The site on this lipoprotein from Nocardioides simplex posed a mixed chemical problem. An acidic loop, whose carboxylates and backbone need polar partners, lay beside a patch of leucine, phenylalanine and proline that calls for nonpolar ones, and a nanobody had to satisfy both at once. All structures and outcomes described here were computed, and none was measured.

The target sequence, possibly one domain of the protein: MTVTTRRSGLRNAALLLAFSALAAGCAGNDEEATVAGATVLIATGALDGESDVMVSGVVEKIGDCLGIKVEQTTYPLIWPRDAKVEDARVSLDDTSFGIGDELSGGGAFLPEPYPSQAPDIPEGCRSATGEVVLLSQLK

The starting nanobody: QVQLVESGGGLVRTGGSLRLSCAASGSISSNSIWKWYRQAPGLQREWIATIFSGNLRFYASSVEGRFTGSRENEETVYLYLNNLEPEDTAVYYCEVYDREKGESYWGQGTQVTVSS

Predicted structure:
């Protein structure tokens, strides 16, 4: 979850008195990774093993989160821990993804309750079924 | 109609180990999700492990490092309980969720009792 605060609080401190307060501004340990304004959900723990269930779909937003549309349903998409967010794209295994790109890999459709390796899923990002997609590896 | 049977529970001393089994009596879809839960007297049932297809596994923090799940085949999963403590005393339940049917099947549980 982004804990980077309200626009007003950030701008007040940083600009007026605190161009000297550029230190650790909103970029501290709480910065969330985003792609086109959508929060990228990344696993909080190591996954044990790999899935042989194929997940194939198109990367798109669900609420304020980055998700994947599989057939007619869009799910929040949880990326492996080694995924990186750079230049408004998610990179994994030397491949990068943005909204509209196709993605195929091994994964799991997880109903609630989610495992502790899943990050908190914001309420506004929940799928119609309550399931999330966990990507374990690319194809 | 699928039925699940848990086995392998028993009485064990603190620090001991057990292997629980969960076996289905019929066909389970390949993308099913197997879960282990436990319930101590007077408490709510607690999720402790998920075993997904292809041997992908997740654990609750309360058991991580001590318990290991494994999938023997499409009809059988195990839960290895190591370094057991009295707080692990509970009835252990297996569930399989058939995602294609949207249905869950449950076993009747196996008792694990850990003595000091």
């Amino acid at each position: 979850m982004t804990v980077t605060t309200r626009r007003s609080g950030l701008r007040n401190a940083a600009l007026l008195l605190a161009f000297s307060a550029l230190a650790a501004g909103c970029a501290g340990n709480d910065e969330e990774a985003t792609v086109a304004g959508a929060t990228v959900l990344i696993a909080t723990g190591a996954l044990d093993g790999e899935s042989d269930v194929m997940v194939s779909g198109v990367v798109e937003k669900i609420g304020d989160c980055l998700g994947i549309k599989v057939e007619q349903t869009t799910y929040p998409l949880i990326w492996p821990r080694d995924a990186k967010v750079e230049d408004a794209r998610v990179s994994l295994d030397d491949t990068s993804f943005g909204i509209g790109d196709e993605l195929s890999g091994g994964g799991a459709f997880l109903p609630e309750p989610y495992p502790s390796q899943a990050p908190d899923i914001p309420e506004g990002c929940r799928s119609a079924t309550g399931e999330v997609v966990l990507l374990s590896q690319l194809k | 109609q699928v039925q699940l049977v848990e086995s392998g529970g028993g009485l064990v001393r603190t620090g001991g180990s057990l292997r629980l089994s969960c076996a289905a009596s019929g066909s389970i879809s390949s993308n099913s999700i197997w879960k282990w839960y436990r319930q101590a007297p007077g408490l709510q049932r607690e999720w402790i492990a998920t075993i997904f297809s292809g041997n992908l596994r997740f654990y609750a923090s309360s058991v991580e490092g001590r318990f290991t799940g494994s999938r023997e085949n499409e009809e059988t999963v195990y839960l290895y309980l190591n370094n057991l403590e009295p707080e692990d005393t509970a009835v252990y339940y297996c569930e399989v969720y058939d995602r294609e049917k949207g249905e869950s099947y449950w076993g009747q549980g196996t008792q694990v009792t850990v003595s000091s």

Numbering runs sequentially along each chain and follows no antibody scheme. In the starting model, the binder's CDR2 ran along the target's acidic loop from D48 to D52, with binder F58 set against target L47, P115, Q117 and L134. The binder's framework W47 rested on target P115, while CDR1 and CDR3 covered the area around target P111.

## Variant 1: G54->R/R57->K

Both edits fell in CDR2, where G54 made a backbone hydrogen bond to target D52, and R57 held target D48 through backbone pairing, packing and a salt bridge. Computed binding went down sharply, and the nanobody could no longer be placed reliably. Extra positive charge was evidently not enough, even beside an acidic loop. Lysine may have been a poor substitute for arginine's broad guanidinium group, but either edit could have been responsible.

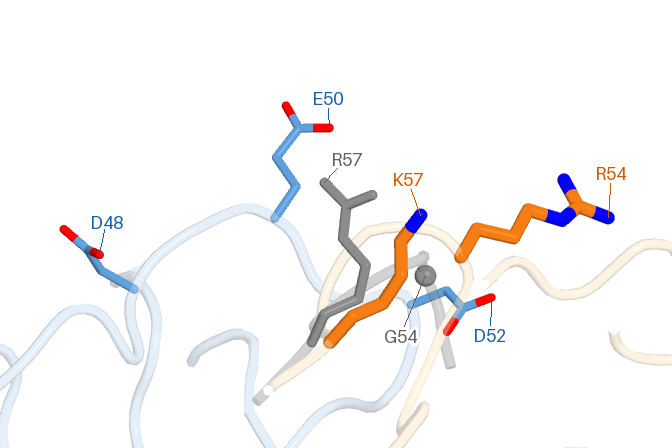
G54->R/R57->K near target D48, E50 and D52, with old side chains gray, new ones orange and target residues blue. Here and below, any dashes link polar atoms that lie close in one sampled model; the text follows the consensus of the predictions, so the two can differ.

## Variant 2: L56->N

Asparagine replaced the CDR2 leucine that lay against target E50, S51 and S136. This variant ranked far below the starting design and gave no trustworthy complex. The two side chains are similar in size, so the position probably needed leucine's nonpolar surface or its particular shape, despite the polar neighbours.

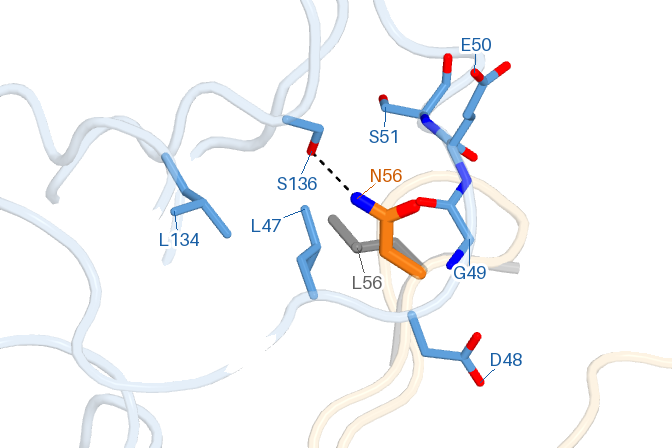
L56->N with target L47, D48, G49, E50, S51, L134 and S136.

## Variant 3: I33->L

In CDR1, I33, which rested on target P111, was exchanged for its isomer. Computed binding went up by a wide margin, and this became the current lead. L33 reached target L110 as well as P111. Elsewhere, binder L56 gained packing against target L47, and binder R99 against target E131. Moving the branch one carbon outward probably let the side chain fit the hydrophobic patch more closely.

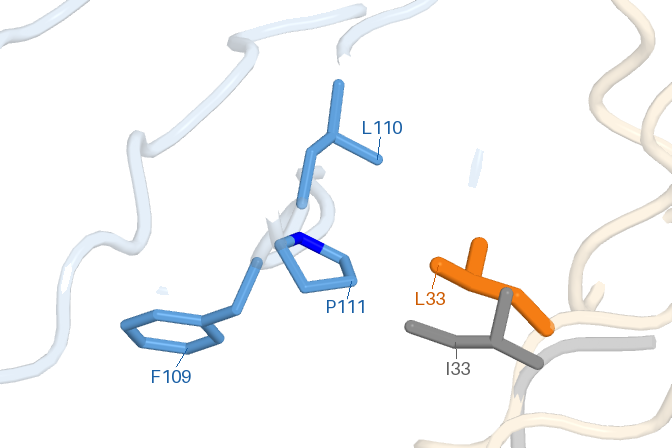
I33->L beside target F109, L110 and P111.

## Variant 4: G54->W

The CDR2 glycine whose backbone bonded to target D52 became tryptophan. The variant ranked higher, and the edit was carried forward with L33. W54 kept the hydrogen bond and laid its side chain against D52, a plausible source of the gain.

The surroundings adjusted too. Binder K35 bonded to the backbone of target P113, binder N55 paired backbones with target E50, and binder Y59 met target D48. Against that, binder L33 lost its packing on target L110, as did binder F52 on target S51.

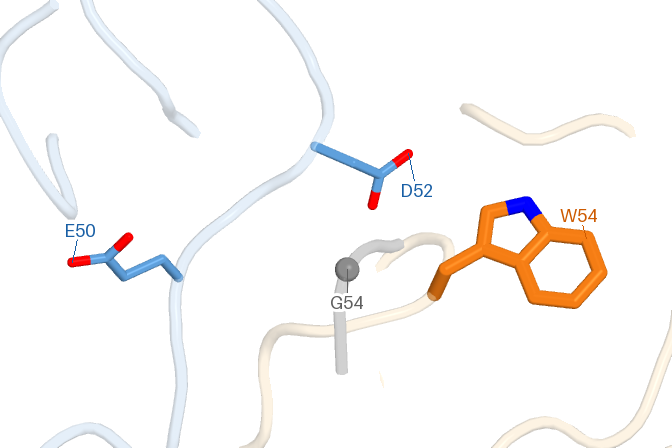
G54->W beside target E50 and D52.

## Variant 5: L56->I/Y97->F

In the current lead, L56 touched target L47, E50, S51 and S136, and Y97 in CDR3 sat on target P111. With isoleucine and phenylalanine in their places, computed binding went down steeply, and no dependable pose emerged. Branching next to the backbone may have crowded position 56, or the tyrosine hydroxyl may have mattered, but the two effects could not be separated.

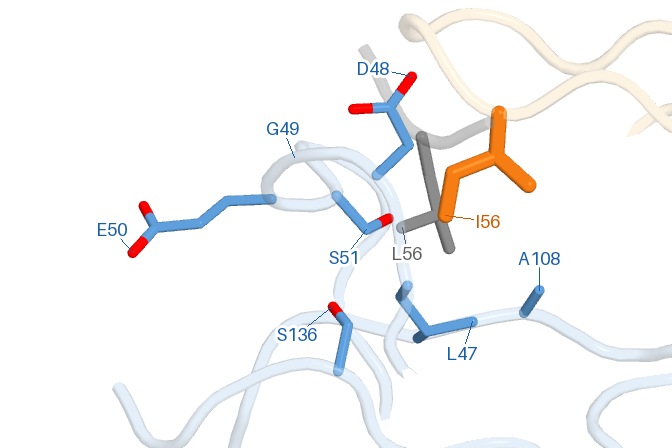
L56->I with target L47, D48, G49, E50, S51, A108 and S136.

## Variant 6: S53->G

This edit removed the side chain of a CDR2 serine that hydrogen-bonded to target D52. The result ranked lower than the current lead. G53 made no persistent contact with the target, so a bond seemed to have been given up with nothing in return, at least in this version of the loop.

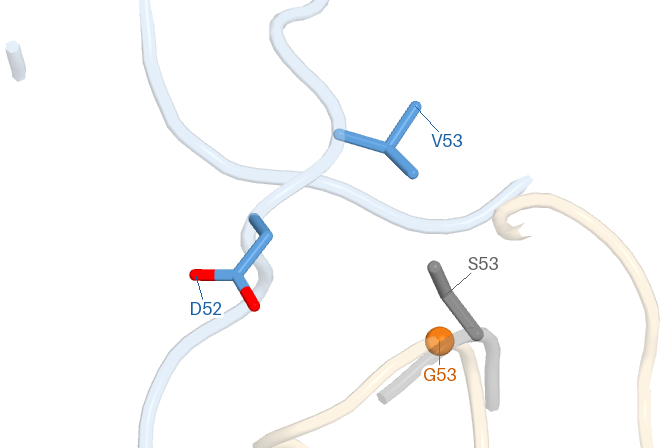
S53->G near target D52 and V53.

## Variant 7: F52->V/S53->G

The same serine, with its bond to target D52, again became glycine, while neighbouring F52, which lay on target V53 and A108, shrank to valine. Computed binding went up, and both edits joined the current lead. V52 kept the phenylalanine's partners, and G53 only grazed target D52 and V53. Binder L33 regained target L110, and binder Y97 formed a hydrogen bond to target E131. The bond from binder K35 to target P113 was lost, along with the packing of binder L56 on target E50 and binder Y59 on target D48.

Only valine distinguished this design from variant 6, so it accounted for the difference between them, perhaps by letting the surfaces settle together. Whether glycine helped alongside it remained open.

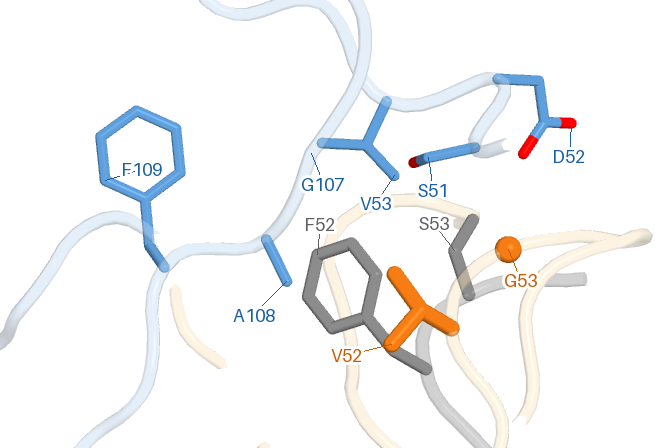
F52->V/S53->G with target S51, D52, V53, G107, A108 and F109.

## Variant 8: K35->V

Valine replaced K35 in CDR1, which by now only brushed target P111 and P113. Computed binding was essentially unchanged, and the current lead kept its lysine. V35 had no lasting contact with the target, suggesting that the position contributed little in this pose.

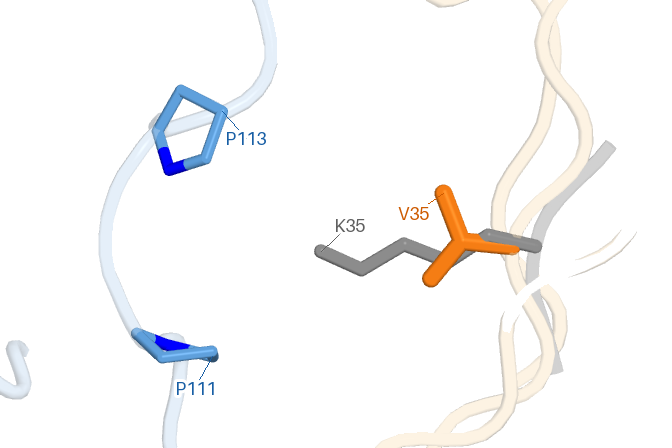
K35->V near target P111 and P113.

## Variant 9: Y59->L

At the end of CDR2, Y59, whose backbone bonded to target Q117, became leucine. The variant ranked far lower. The nanobody shifted, and L59 paired backbones with target L47. Binder W54 and N55 lost their backbone bonds to target D52 and E50, and binder L56 left target S51. The new pairing apparently came at the cost of CDR2's alignment along the acidic loop.

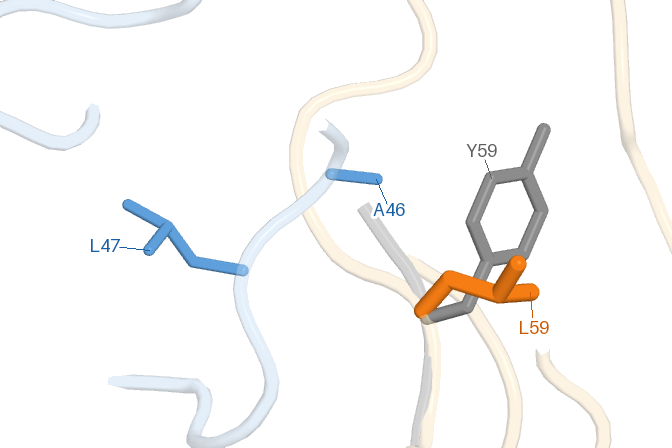
Y59->L near target A46 and L47, with the old binder laid onto the new pose.

## Variant 10: Y59->H

The same tyrosine, bonded through its backbone to target Q117, was changed to histidine. Computed binding went down, though less than with leucine. H59 preserved the bond, so the contacts did not explain the loss. An aromatic ring may have helped to hold the pose, with tyrosine's doing so better.

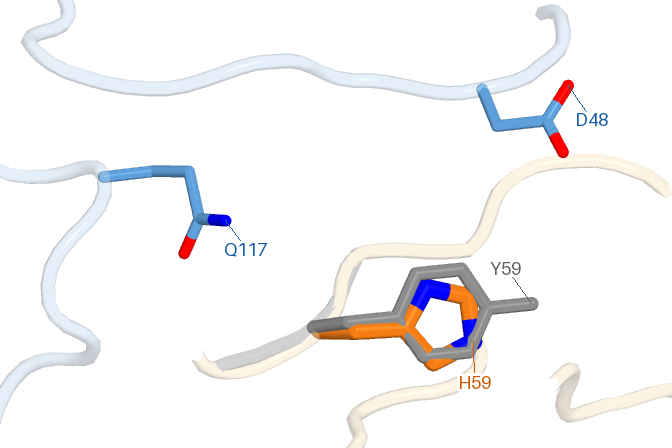
Y59->H with target D48 and Q117.

## Variant 11: L33->W/Y59->R

Tryptophan replaced the leucine on target L110 and P111, and arginine replaced the tyrosine bonded to target Q117. This design fell far below the current lead in rank, with no reliable placement on the target. The indole may have been too large for position 33, but the other replacements of Y59 had been costly on their own, so the cause was ambiguous.

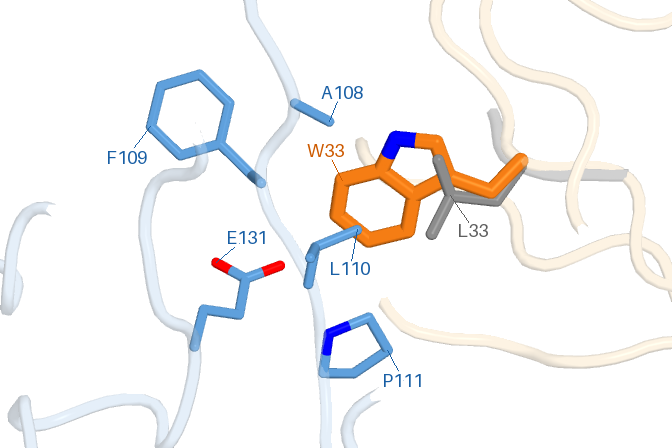
L33->W with target A108, F109, L110, P111 and E131, the variant laid onto the earlier design's pose.

## Variant 12: L33->I/G53->S

These edits restored the starting residues at L33, which packed against target L110 and P111, and G53, which skimmed target D52 and V53. Computed binding went down heavily. I33 made only glancing contact with target F109 to P111, as did S53 with target S51 to V53, without recovering its hydrogen bond. Binder V52 lost target V53, and binder W54 lost its hold on target D52, although binder K35 and Y59 regained target P113 and D48, respectively. A poorer fit for isoleucine would agree with variant 3, but serine may also have disturbed the remodelled loop.

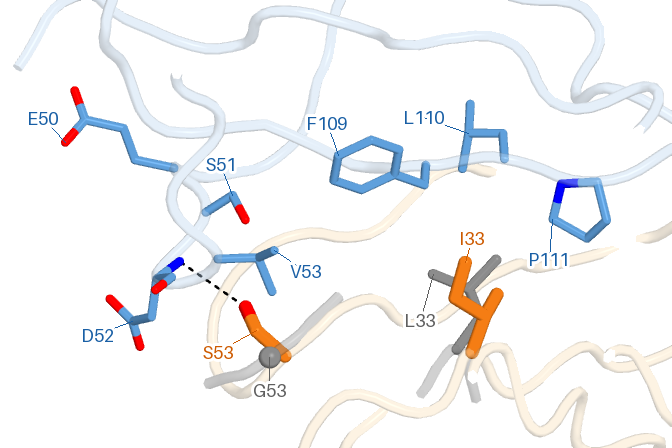
L33->I/G53->S with target E50 to V53 and F109 to P111.

## Variant 13: L33->G/R57->L

Here L33 gave up the side chain that covered target L110 and P111, and leucine replaced the arginine salt-bridged to target D48. The variant ranked much lower. G33 had no stable contact, L57 kept only the backbone pairing with D48, and the nanobody moved. Binder W47 slid from target P115 to P113, and binder V52 left target V53 and A108. New contacts from binder N31 to target V53 and from binder K35 to the backbone of target E112 did not compensate. Weakening the grip on patch and loop together probably let the pose drift.

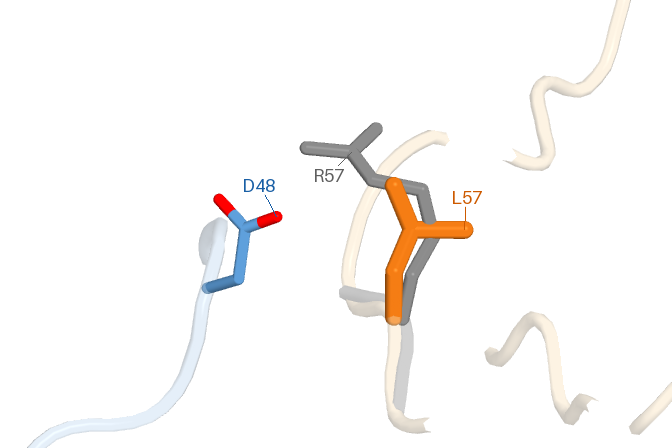
R57->L beside target D48, with the old binder laid onto the new pose.

## Variant 14: L33->E

Glutamate took the place of the leucine on target L110 and P111. Computed binding went far down. E33 scarcely reached target F109 to P111, binder Y97 lost both target P111 and E131, and binder N55 lost its pairing with target E50. A carboxylate is costly to strip of water against a nonpolar surface, which probably loosened the wider interface.

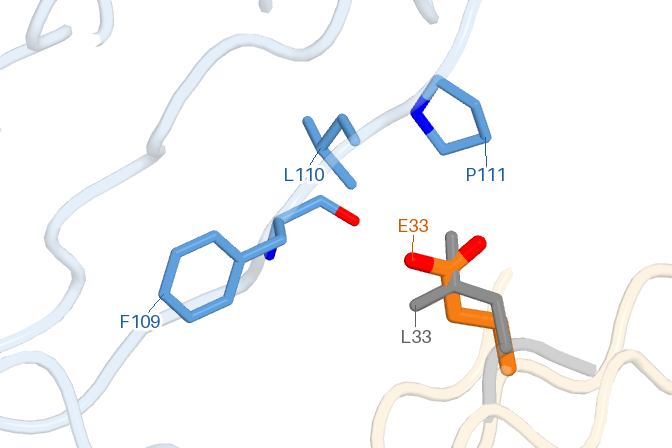
L33->E beside target F109, L110 and P111.

## Variant 15: L56->P

Proline was substituted for L56, which in the current lead touched target S51 and S136. The design ranked far lower, and its position on the target was uncertain. Proline restricts the backbone and may have distorted the stretch where binder N55 and R57 paired with the acidic loop. Since asparagine had also fared badly here, losing leucine's packing could have been enough.

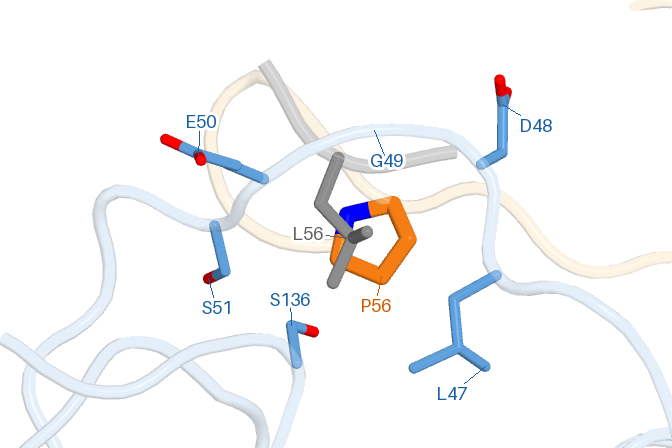
L56->P with target L47, D48, G49, E50, S51 and S136.

## The resulting design and its lessons

The best design overall was variant 7, carrying I33->L/F52->V/S53->G/G54->W. It ranked far higher than the start, and its interface was predicted with confidence.

Its sequence: QVQLVESGGGLVRTGGSLRLSCAASGSISSNSLWKWYRQAPGLQREWIATIVGWNLRFYASSVEGRFTGSRENEETVYLYLNNLEPEDTAVYYCEVYDREKGESYWGQGTQVTVSS

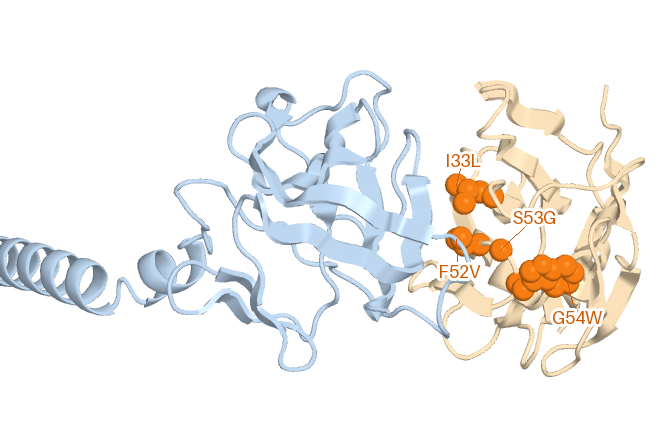
The whole final complex, with the target pale blue, the binder pale orange and the side chains that differ from the start as orange spheres.

Along the acidic loop, the predictions favored a CDR2 held by backbone hydrogen bonds, from binder W54, N55 and R57 to target D52, E50 and D48. Tryptophan at 54 added packing, and arginine at 57 supplied a salt bridge, though it was never edited alone. Leucine was preferred at 56, tyrosine at 59, and a compact valine at 52 when glycine followed it.

On the nonpolar patch, they favored leucine at binder position 33, against target L110 and P111. Binder W47 and F58, never varied, covered target P115 and its surroundings. Binder Y97 and R99 combined packing on target P111 and F109 with polar bonds to target E131.

The predictions argued against a carboxylate or beta branching at binder position 33, asparagine or proline at 56, glycine at 53 beside F52, and replacing Y59. They favored side chains that fitted the hydrophobic patch closely while leaving CDR2 aligned with the acidic loop.